The target is the hydrogenase maturation factor HypA from Mycolicibacterium parafortuitum.

Target sequence: MHEMAITLSVVDAVCEHAAGRRVHEVRLEVGALCAVVPDSMQFCFELATEGTAAAGARLDIDVRPGTGHCRTCGDDFVLADLILLCRCGSADIEVTAGRDILIRSMEVS

Starting nanobody, numbered sequentially rather than by an antibody scheme: QVQLVESGGGLVQVGGSLRLSCVVSGSSFSLATVGWYRQAPGKRREMVADISIFGTTNYAGSVKGRFTISRDNAKKTSYLQMNNVKPEDTGVYYCRLKSSRDYWGQGTQVTVSS

Predicted complex (target, then binder):
């Protein structure tokens, strides 16, 4: 499952940043083009954090839209999902944003 | 804080091979797309390849079939394998960690001799 693999990477980064402190909340920004279902990531996070400093932590996910540039007609447009198609019919799209995950903030003690 | 260090550049003969490495420190490497870009003298910096957090790759048409991008999240390293190099591949190659804060390396020179 793709969500579990990326969630494990998030938990690793969270625990690294926590440096032994207990984690109470994690705020993520997730690019829409990462192909991640937020509800699935929430579930995976609960499982992945068991036995870690982040066990029981709240996970807030903010999905950011992607953007694309058509190399055929030059149009720039919002990519809300994984359909990389310009309205001109071209699939020759440069993804300019929306393919990353950022830990925006954490609350620790 | 975040540092990207490219290495592996140098002189290579036409048709030859070269492997570039980008080591990332101080960041959540596994959570961002890694890209390789290049810039020839007097030209704009152009995308060569990128690799998503799930391993999905994208290549510029000019390098498809010749270059391979990969990542090793445990080593926080991305590789660009350059095969069958051509004179137009000459330039400074930059590693990029694509997030809401863009991070770039300082670049490594690749020179293809004909």

Every structure and outcome described here is a computational prediction, not a measurement.

## Variant 1

The nanobody's Leu31 in CDR1 goes to Val, and Asp50 in CDR2 to Asn. Neither has known contacts, because the starting design, our first baseline, cannot be placed reliably on HypA. The predicted effect is negative. The variant has no dependable placement either, so contacts cannot explain the decline.

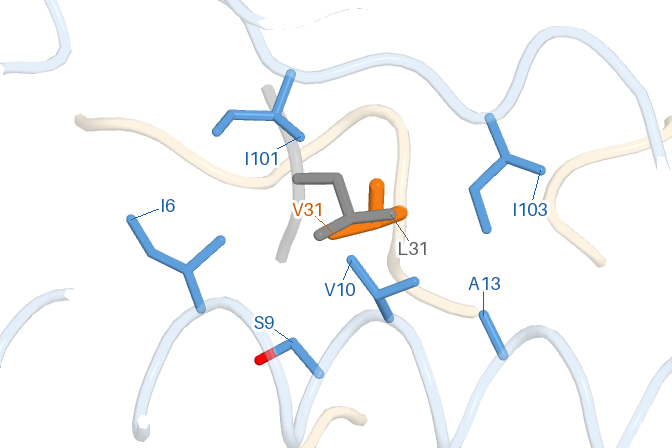
Leu31 to Val, with the old side chain gray, the new one orange, and target residues including Ile6, Val10 and Ile101 blue. In every panel, a dashed line is a polar contact in that particular model; only those that persist from model to model count as bonds in the text.

## Variant 2

In CDR3, Ser99 to Gly removes a side chain and Ser100 to Lys adds a positive charge. Neither serine has an established partner. The pair is computed to be unfavorable. The binding position remains uncertain, offering no structural explanation, and the starting design stays the baseline.

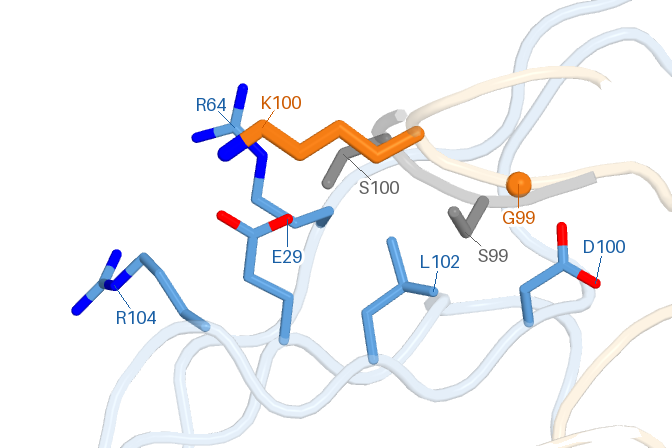
Ser99 to Gly and Ser100 to Lys, with target Asp100, Leu102 and Arg104.

## Variant 3

Phe54 to Tyr adds a hydroxyl in CDR2, while Lys98 to Glu reverses a charge in CDR3. The old residues again have no assignable contacts. The predicted effect is strongly positive, and this variant becomes the baseline.

A defined complex now emerges. Tyr54 rests against target His2 and Cys34 and hydrogen-bonds to the Cys34 backbone, which a phenylalanine side chain cannot do. Glu98 forms a salt bridge with target Arg99, which a lysine would tend to repel. Both substitutions make chemical sense, but their contributions cannot be separated.

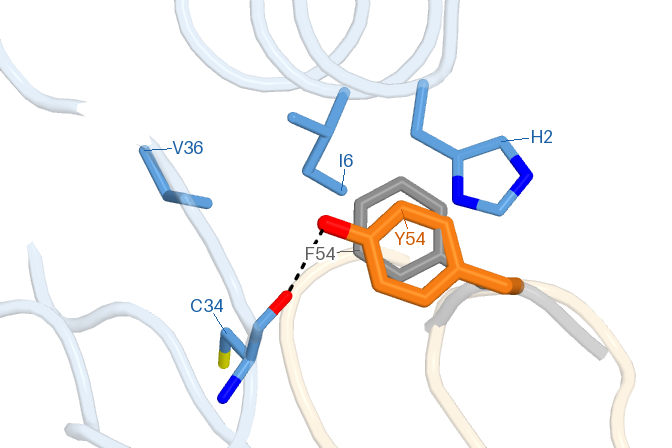
Phe54 to Tyr, with target His2, Ile6, Cys34 and Val36.

## Variant 4

Leu31 to Val is paired with Tyr54 to His. In the baseline, Leu31 nestles among target Ile6, Ser9, Val10, Ile101 and Ile103, with a backbone-to-backbone hydrogen bond to Ile101. Tyr54 holds target His2 and Cys34. The change is computed to be strongly unfavorable.

The nanobody shifts, bringing Val31 to target His17, Met106 and Val108, while His54 only grazes Ala13 and Ile103. The binder's Thr33 and Asp50 lose their bonds to target Arg99. Shrinking two anchoring side chains probably leaves too little to hold the earlier arrangement.

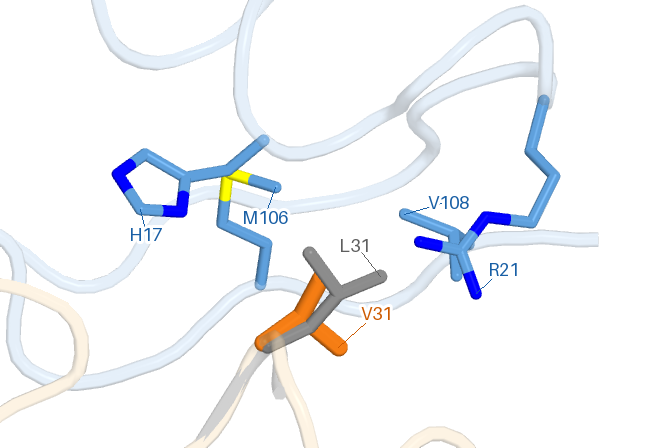
Leu31 to Val, with the old binder overlaid on the new pose, near target His17, Met106 and Val108.

## Variant 5

The substitutions are Ser28 to His in CDR1, Asn58 to Glu in CDR2 and Asp102 to Glu in CDR3. Ser28 brushes target Ala13 and Ile103, and the other two have no lasting contact. The predicted effect is neutral, so the baseline stays.

His28 leans on target Ala13, while neither glutamate finds a partner. Elsewhere, the binder gains hydrogen bonds from Tyr37 to target Glu94 and from Glu98 to the target Gly98 backbone, but its Lys76 loses a salt bridge to target Glu16. Gains and losses may cancel.

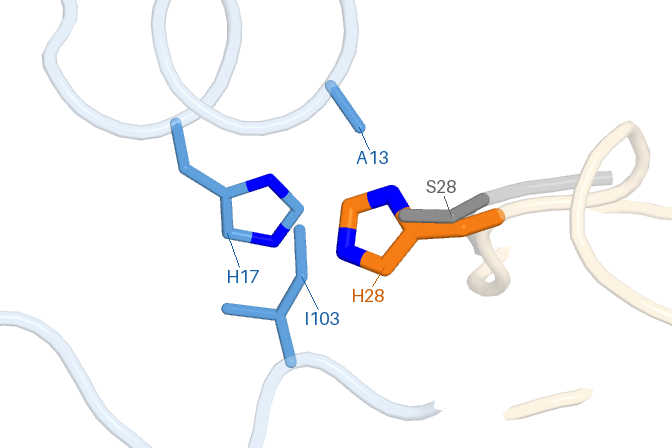
Ser28 to His, with target Ala13, His17 and Ile103.

## Variant 6

Ser28 to Leu comes with Ser100 to Gln. Ser28 lies lightly against target Ala13 and Ile103, and Ser100 makes a backbone hydrogen bond to target Asp100. Together they are computed to be unfavorable.

Leu28 reaches target His17, and Gln100 meets target Leu102 but drops the hydrogen bond. The binder's Ser27 picks up target Ala13 and Glu16, while Leu31 loses target Ile6. New contacts at the edge may be poor compensation for loosening the center.

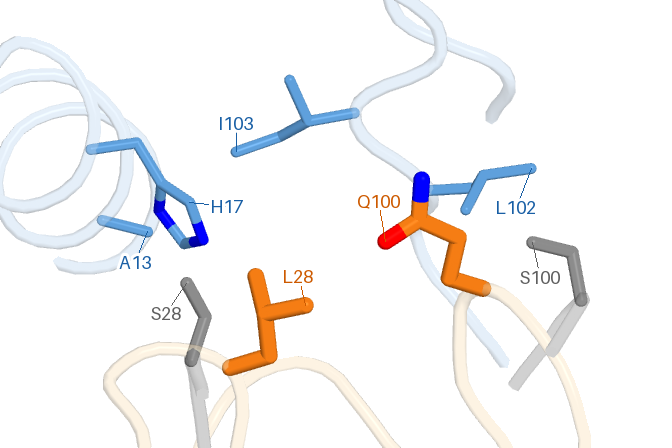
Ser28 to Leu and Ser100 to Gln, with the old binder overlaid on the new pose, near target His17 and Leu102.

## Variant 7

Glu98 to Asn and Ser99 to Phe alter neighbors in CDR3. Glu98 is salt-bridged to target Arg99, and Ser99 sits against target Asp100. The predicted effect is strongly negative, and no reliable complex remains. Neutral asparagine cannot keep the salt bridge, and phenylalanine may be too bulky and nonpolar beside an aspartate.

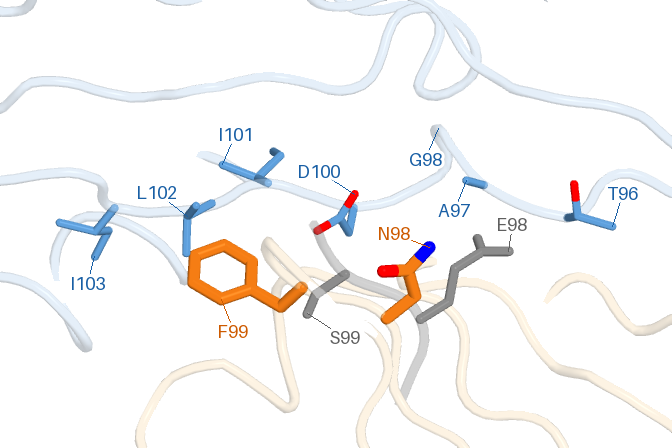
Glu98 to Asn and Ser99 to Phe, overlaid on the baseline pose, near target Thr96, Gly98 and Asp100.

## Variant 8

Ser28 to His is now made alone, replacing the serine that skims target Ala13 and Ile103. It is computed to be neutral and is not kept. The larger ring settles against target Ile103, which suggests that this edge has room for histidine but offers little reward for it.

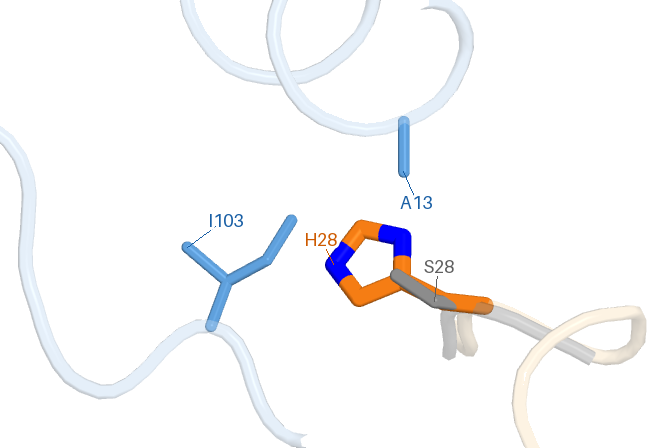
Ser28 to His, with target Ala13 and Ile103.

## Variant 9

This variant combines Leu31 to Phe, Glu98 to Val and Ser99 to Asn. Leu31 occupies the patch around target Ile6, Val10 and Ile101, while Glu98 and Ser99 touch target Arg99 and Asp100, respectively. The combination is computed to be highly unfavorable, and the nanobody's placement becomes uncertain. Valine cannot pair with arginine, and a rigid aromatic ring may fit poorly where leucine sat. Any of the three could contribute.

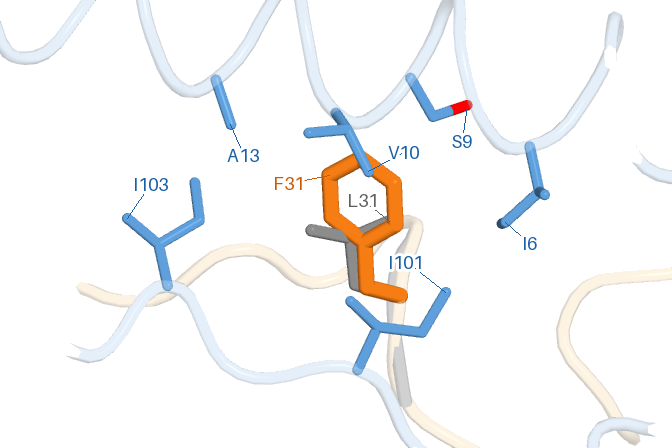
Leu31 to Phe, overlaid on the baseline pose, among target Ile6, Val10 and Ile101.

## Variant 10

Leu31 to Val returns, alongside Asp50 to Ile and Ser100 to Ile. Leu31 fills the hydrophobic patch, Asp50 forms a salt bridge with target Arg99, and Ser100 bonds through its backbone to target Asp100. The predicted effect is sharply negative, with no trustworthy pose. Valine has less reach than leucine, and Ile50 removes one of the arginine's acidic partners, so two parts of the interface probably weaken together.

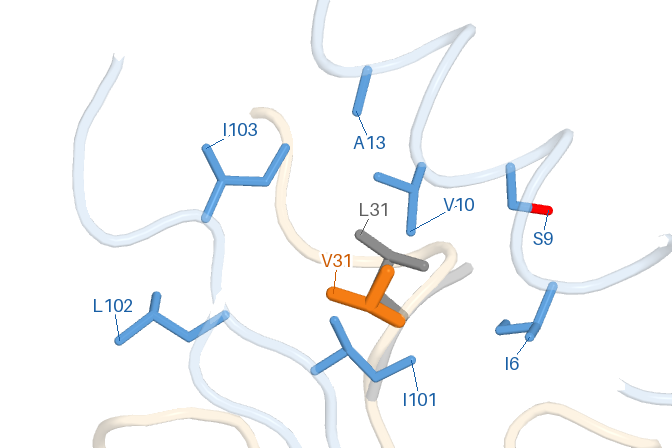
Leu31 to Val, overlaid on the baseline pose, among target Ile6, Val10 and Ile101.

## Variant 11

Ser28 to Gly trims a residue in marginal contact with target Ala13 and Ile103. Glu98 to Asp shortens a partner of target Arg99 by one carbon. The pair is computed to be strongly unfavorable, and the complex is no longer well defined. Since the charge is preserved, glutamate's reach may matter, although glycine could also make CDR1 too flexible.

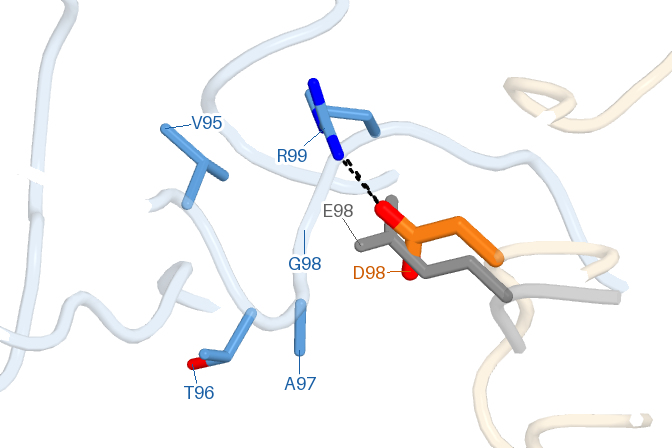
Glu98 to Asp, with target Thr96, Ala97, Gly98 and Arg99.

## Variant 12

Here Leu31 goes to Arg, Asp50 to Ala and Ile53 to Val. Leu31 sits in the hydrophobic patch, Asp50 pairs with target Arg99, and Ile53 in CDR2 presses on target Ile6 and Cys34. The predicted effect is negative and large, leaving no convincing placement. Likely costs include a charge forced among nonpolar side chains, a missing salt bridge and reduced packing at position 53.

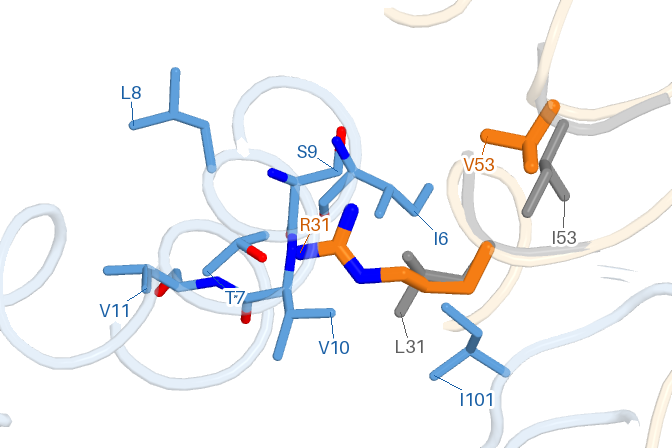
Leu31 to Arg and Ile53 to Val, overlaid on the baseline pose, near target Ile6, Val10 and Ile101.

## Variant 13

Ser28 to His and Asp102 to Glu are joined by Ala32 to Gln in CDR1. Ser28 grazes target Ala13 and Ile103, Ala32 grazes target Arg99 and Asp100, and Asp102 has no persistent partner. The set is computed to be favorable and becomes the baseline.

His28 rests on target Ala13, Gln32 keeps only the same light contacts, and Glu102 stays free. Binder Tyr37 gains a hydrogen bond to target Glu94 and Ile53 reaches target Ile101, while Lys76 loses its salt bridge. Variant 5 differs only in having Glu58 and lacking Gln32, so the advantage may come from adding Gln32 or keeping Asn58. Their direct contacts do not settle it.

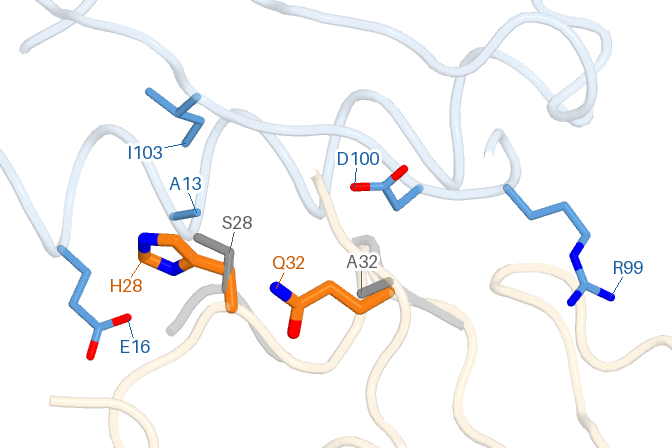
Ser28 to His and Ala32 to Gln, with target Ala13, Arg99 and Asp100.

## Variant 14

Ser52 to Asp changes a single CDR2 residue that makes no steady contact with HypA. The predicted effect is positive, and Asp52 is carried into the baseline. It has no steady contact either, so the gain is not explained by a direct interaction. The added charge might complement target Arg99 from a distance or stabilize the loop.

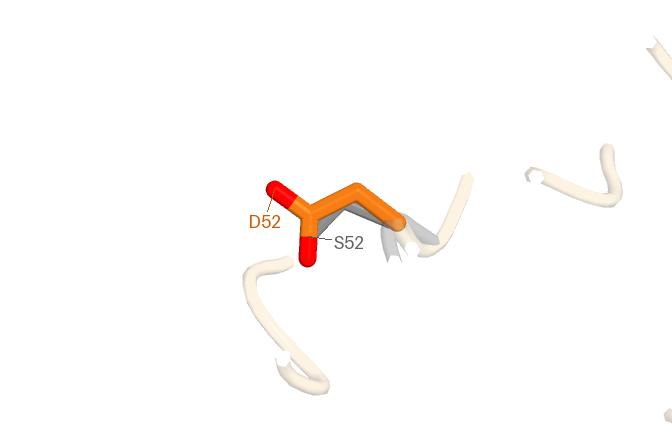
Ser52 to Asp, with no target residue close enough to be drawn.

## Variant 15

His28 to Ser and Ser30 to Gly shrink two CDR1 side chains. His28 now lies against target Ala13 and His17, and Ser30 brushes target Ile6 and Ser9. This is computed to be unfavorable.

Ser28 keeps only faint contact with the same pair, and Gly30 only with Ile6. Thinner packing along the helix may be responsible, but histidine alone was neutral in variant 8, so glycine's flexibility is also a plausible cause.

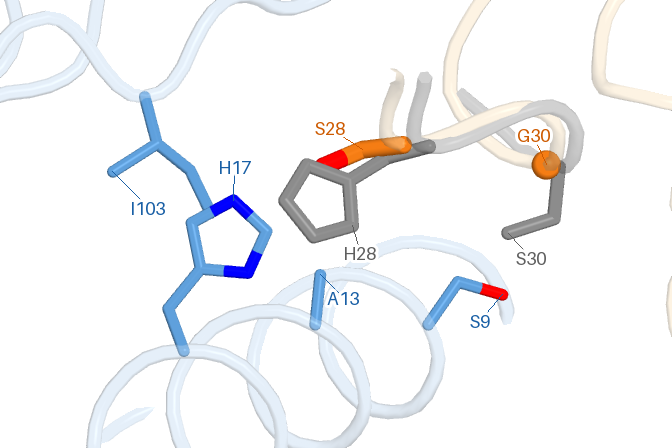
His28 to Ser and Ser30 to Gly, with target Ser9, Ala13 and His17.

## Variant 16

Asp50 goes to Ala, Glu98 to Leu and Ser100 to Ala. Both acids form salt bridges with target Arg99. Glu98 also lies along target Thr96 and Ala97 and hydrogen-bonds to the backbone of Gly98 and Arg99, while Ser100 just reaches target Asp100 and Leu102. The predicted effect is strongly negative, and the pose becomes unreliable. Nonpolar replacements can supply neither the salt bridges nor the side-chain hydrogen bonds, which probably explains the loss.

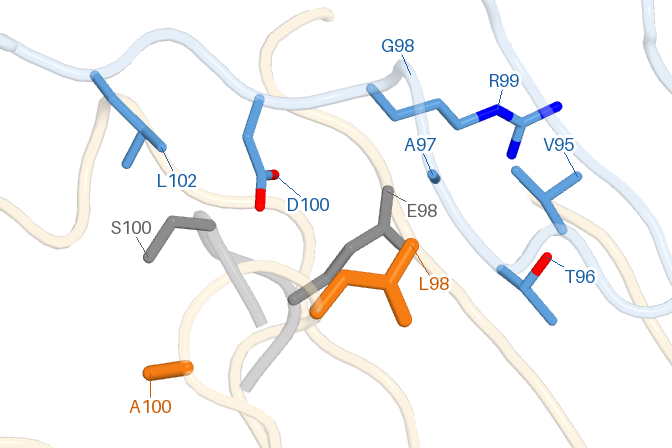
Glu98 to Leu and Ser100 to Ala, with target Gly98, Arg99 and Asp100.

## Variant 17

Arg96 to Lys and Ser100 to His both fall in CDR3. Arg96 hydrogen-bonds to the backbone of target Thr96, despite lying near the like-charged target Arg99. Ser100 lightly touches target Asp100 and Leu102. The pair is computed to be unfavorable, and the baseline stands.

His100 gains a backbone hydrogen bond to target Asp100 and packs against Leu102, but Lys96 makes no lasting contact. Binder Glu98 also loses its bond to target Gly98, and Tyr54 its contact with target Ile6. Arginine's longer, flat-ended side chain may support a network that lysine cannot, though His100 could also disturb the loop.

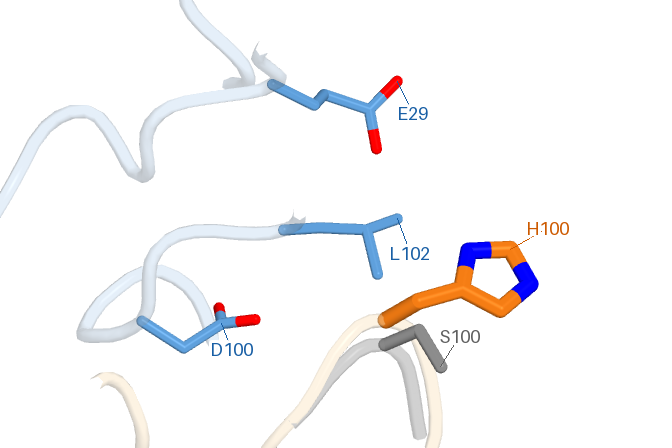
Ser100 to His, with target Glu29, Asp100 and Leu102.

## What HypA asks of a binder

The best design is variant 14: QVQLVESGGGLVQVGGSLRLSCVVSGSHFSLQTVGWYRQAPGKRREMVADIDIYGTTNYAGSVKGRFTISRDNAKKTSYLQMNNVKPEDTGVYYCRLESSREYWGQGTQVTVSS

It carries Ser28 to His, Ala32 to Gln, Ser52 to Asp, Phe54 to Tyr, Lys98 to Glu and Asp102 to Glu. It is computed to be far more favorable than the start, with a confidently modelled interface.

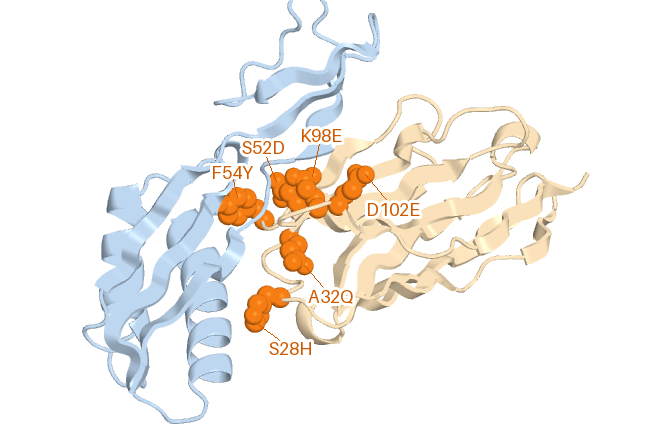
The final complex, with HypA pale blue, the nanobody pale orange and side chains that differ from the start as orange spheres.

The predictions favor a hydrophobic anchor beside a polar network. Binder Leu31 fills the patch at target Ile6, Val10 and Ile101 and bonds to the Ile101 backbone. Ile53 extends that nonpolar packing, and Tyr54 supplies both a ring and a hydroxyl at target Cys34.

Target Arg99 organizes the polar side, where the models favor two acids, binder Asp50 and Glu98, plus a backbone hydrogen bond from Thr33. Binder Arg96 and Tyr37 add hydrogen bonds to target Thr96 and Glu94. At the margins, His28 is accommodated, and Asp52 brings a predicted gain without steady contact.

The predictions argue against resizing or charging Leu31, removing either acid, shortening Glu98, and replacing Ser99 or Ser100, although each was tried only alongside other substitutions. They also discourage trading established central contacts for new ones at the rim.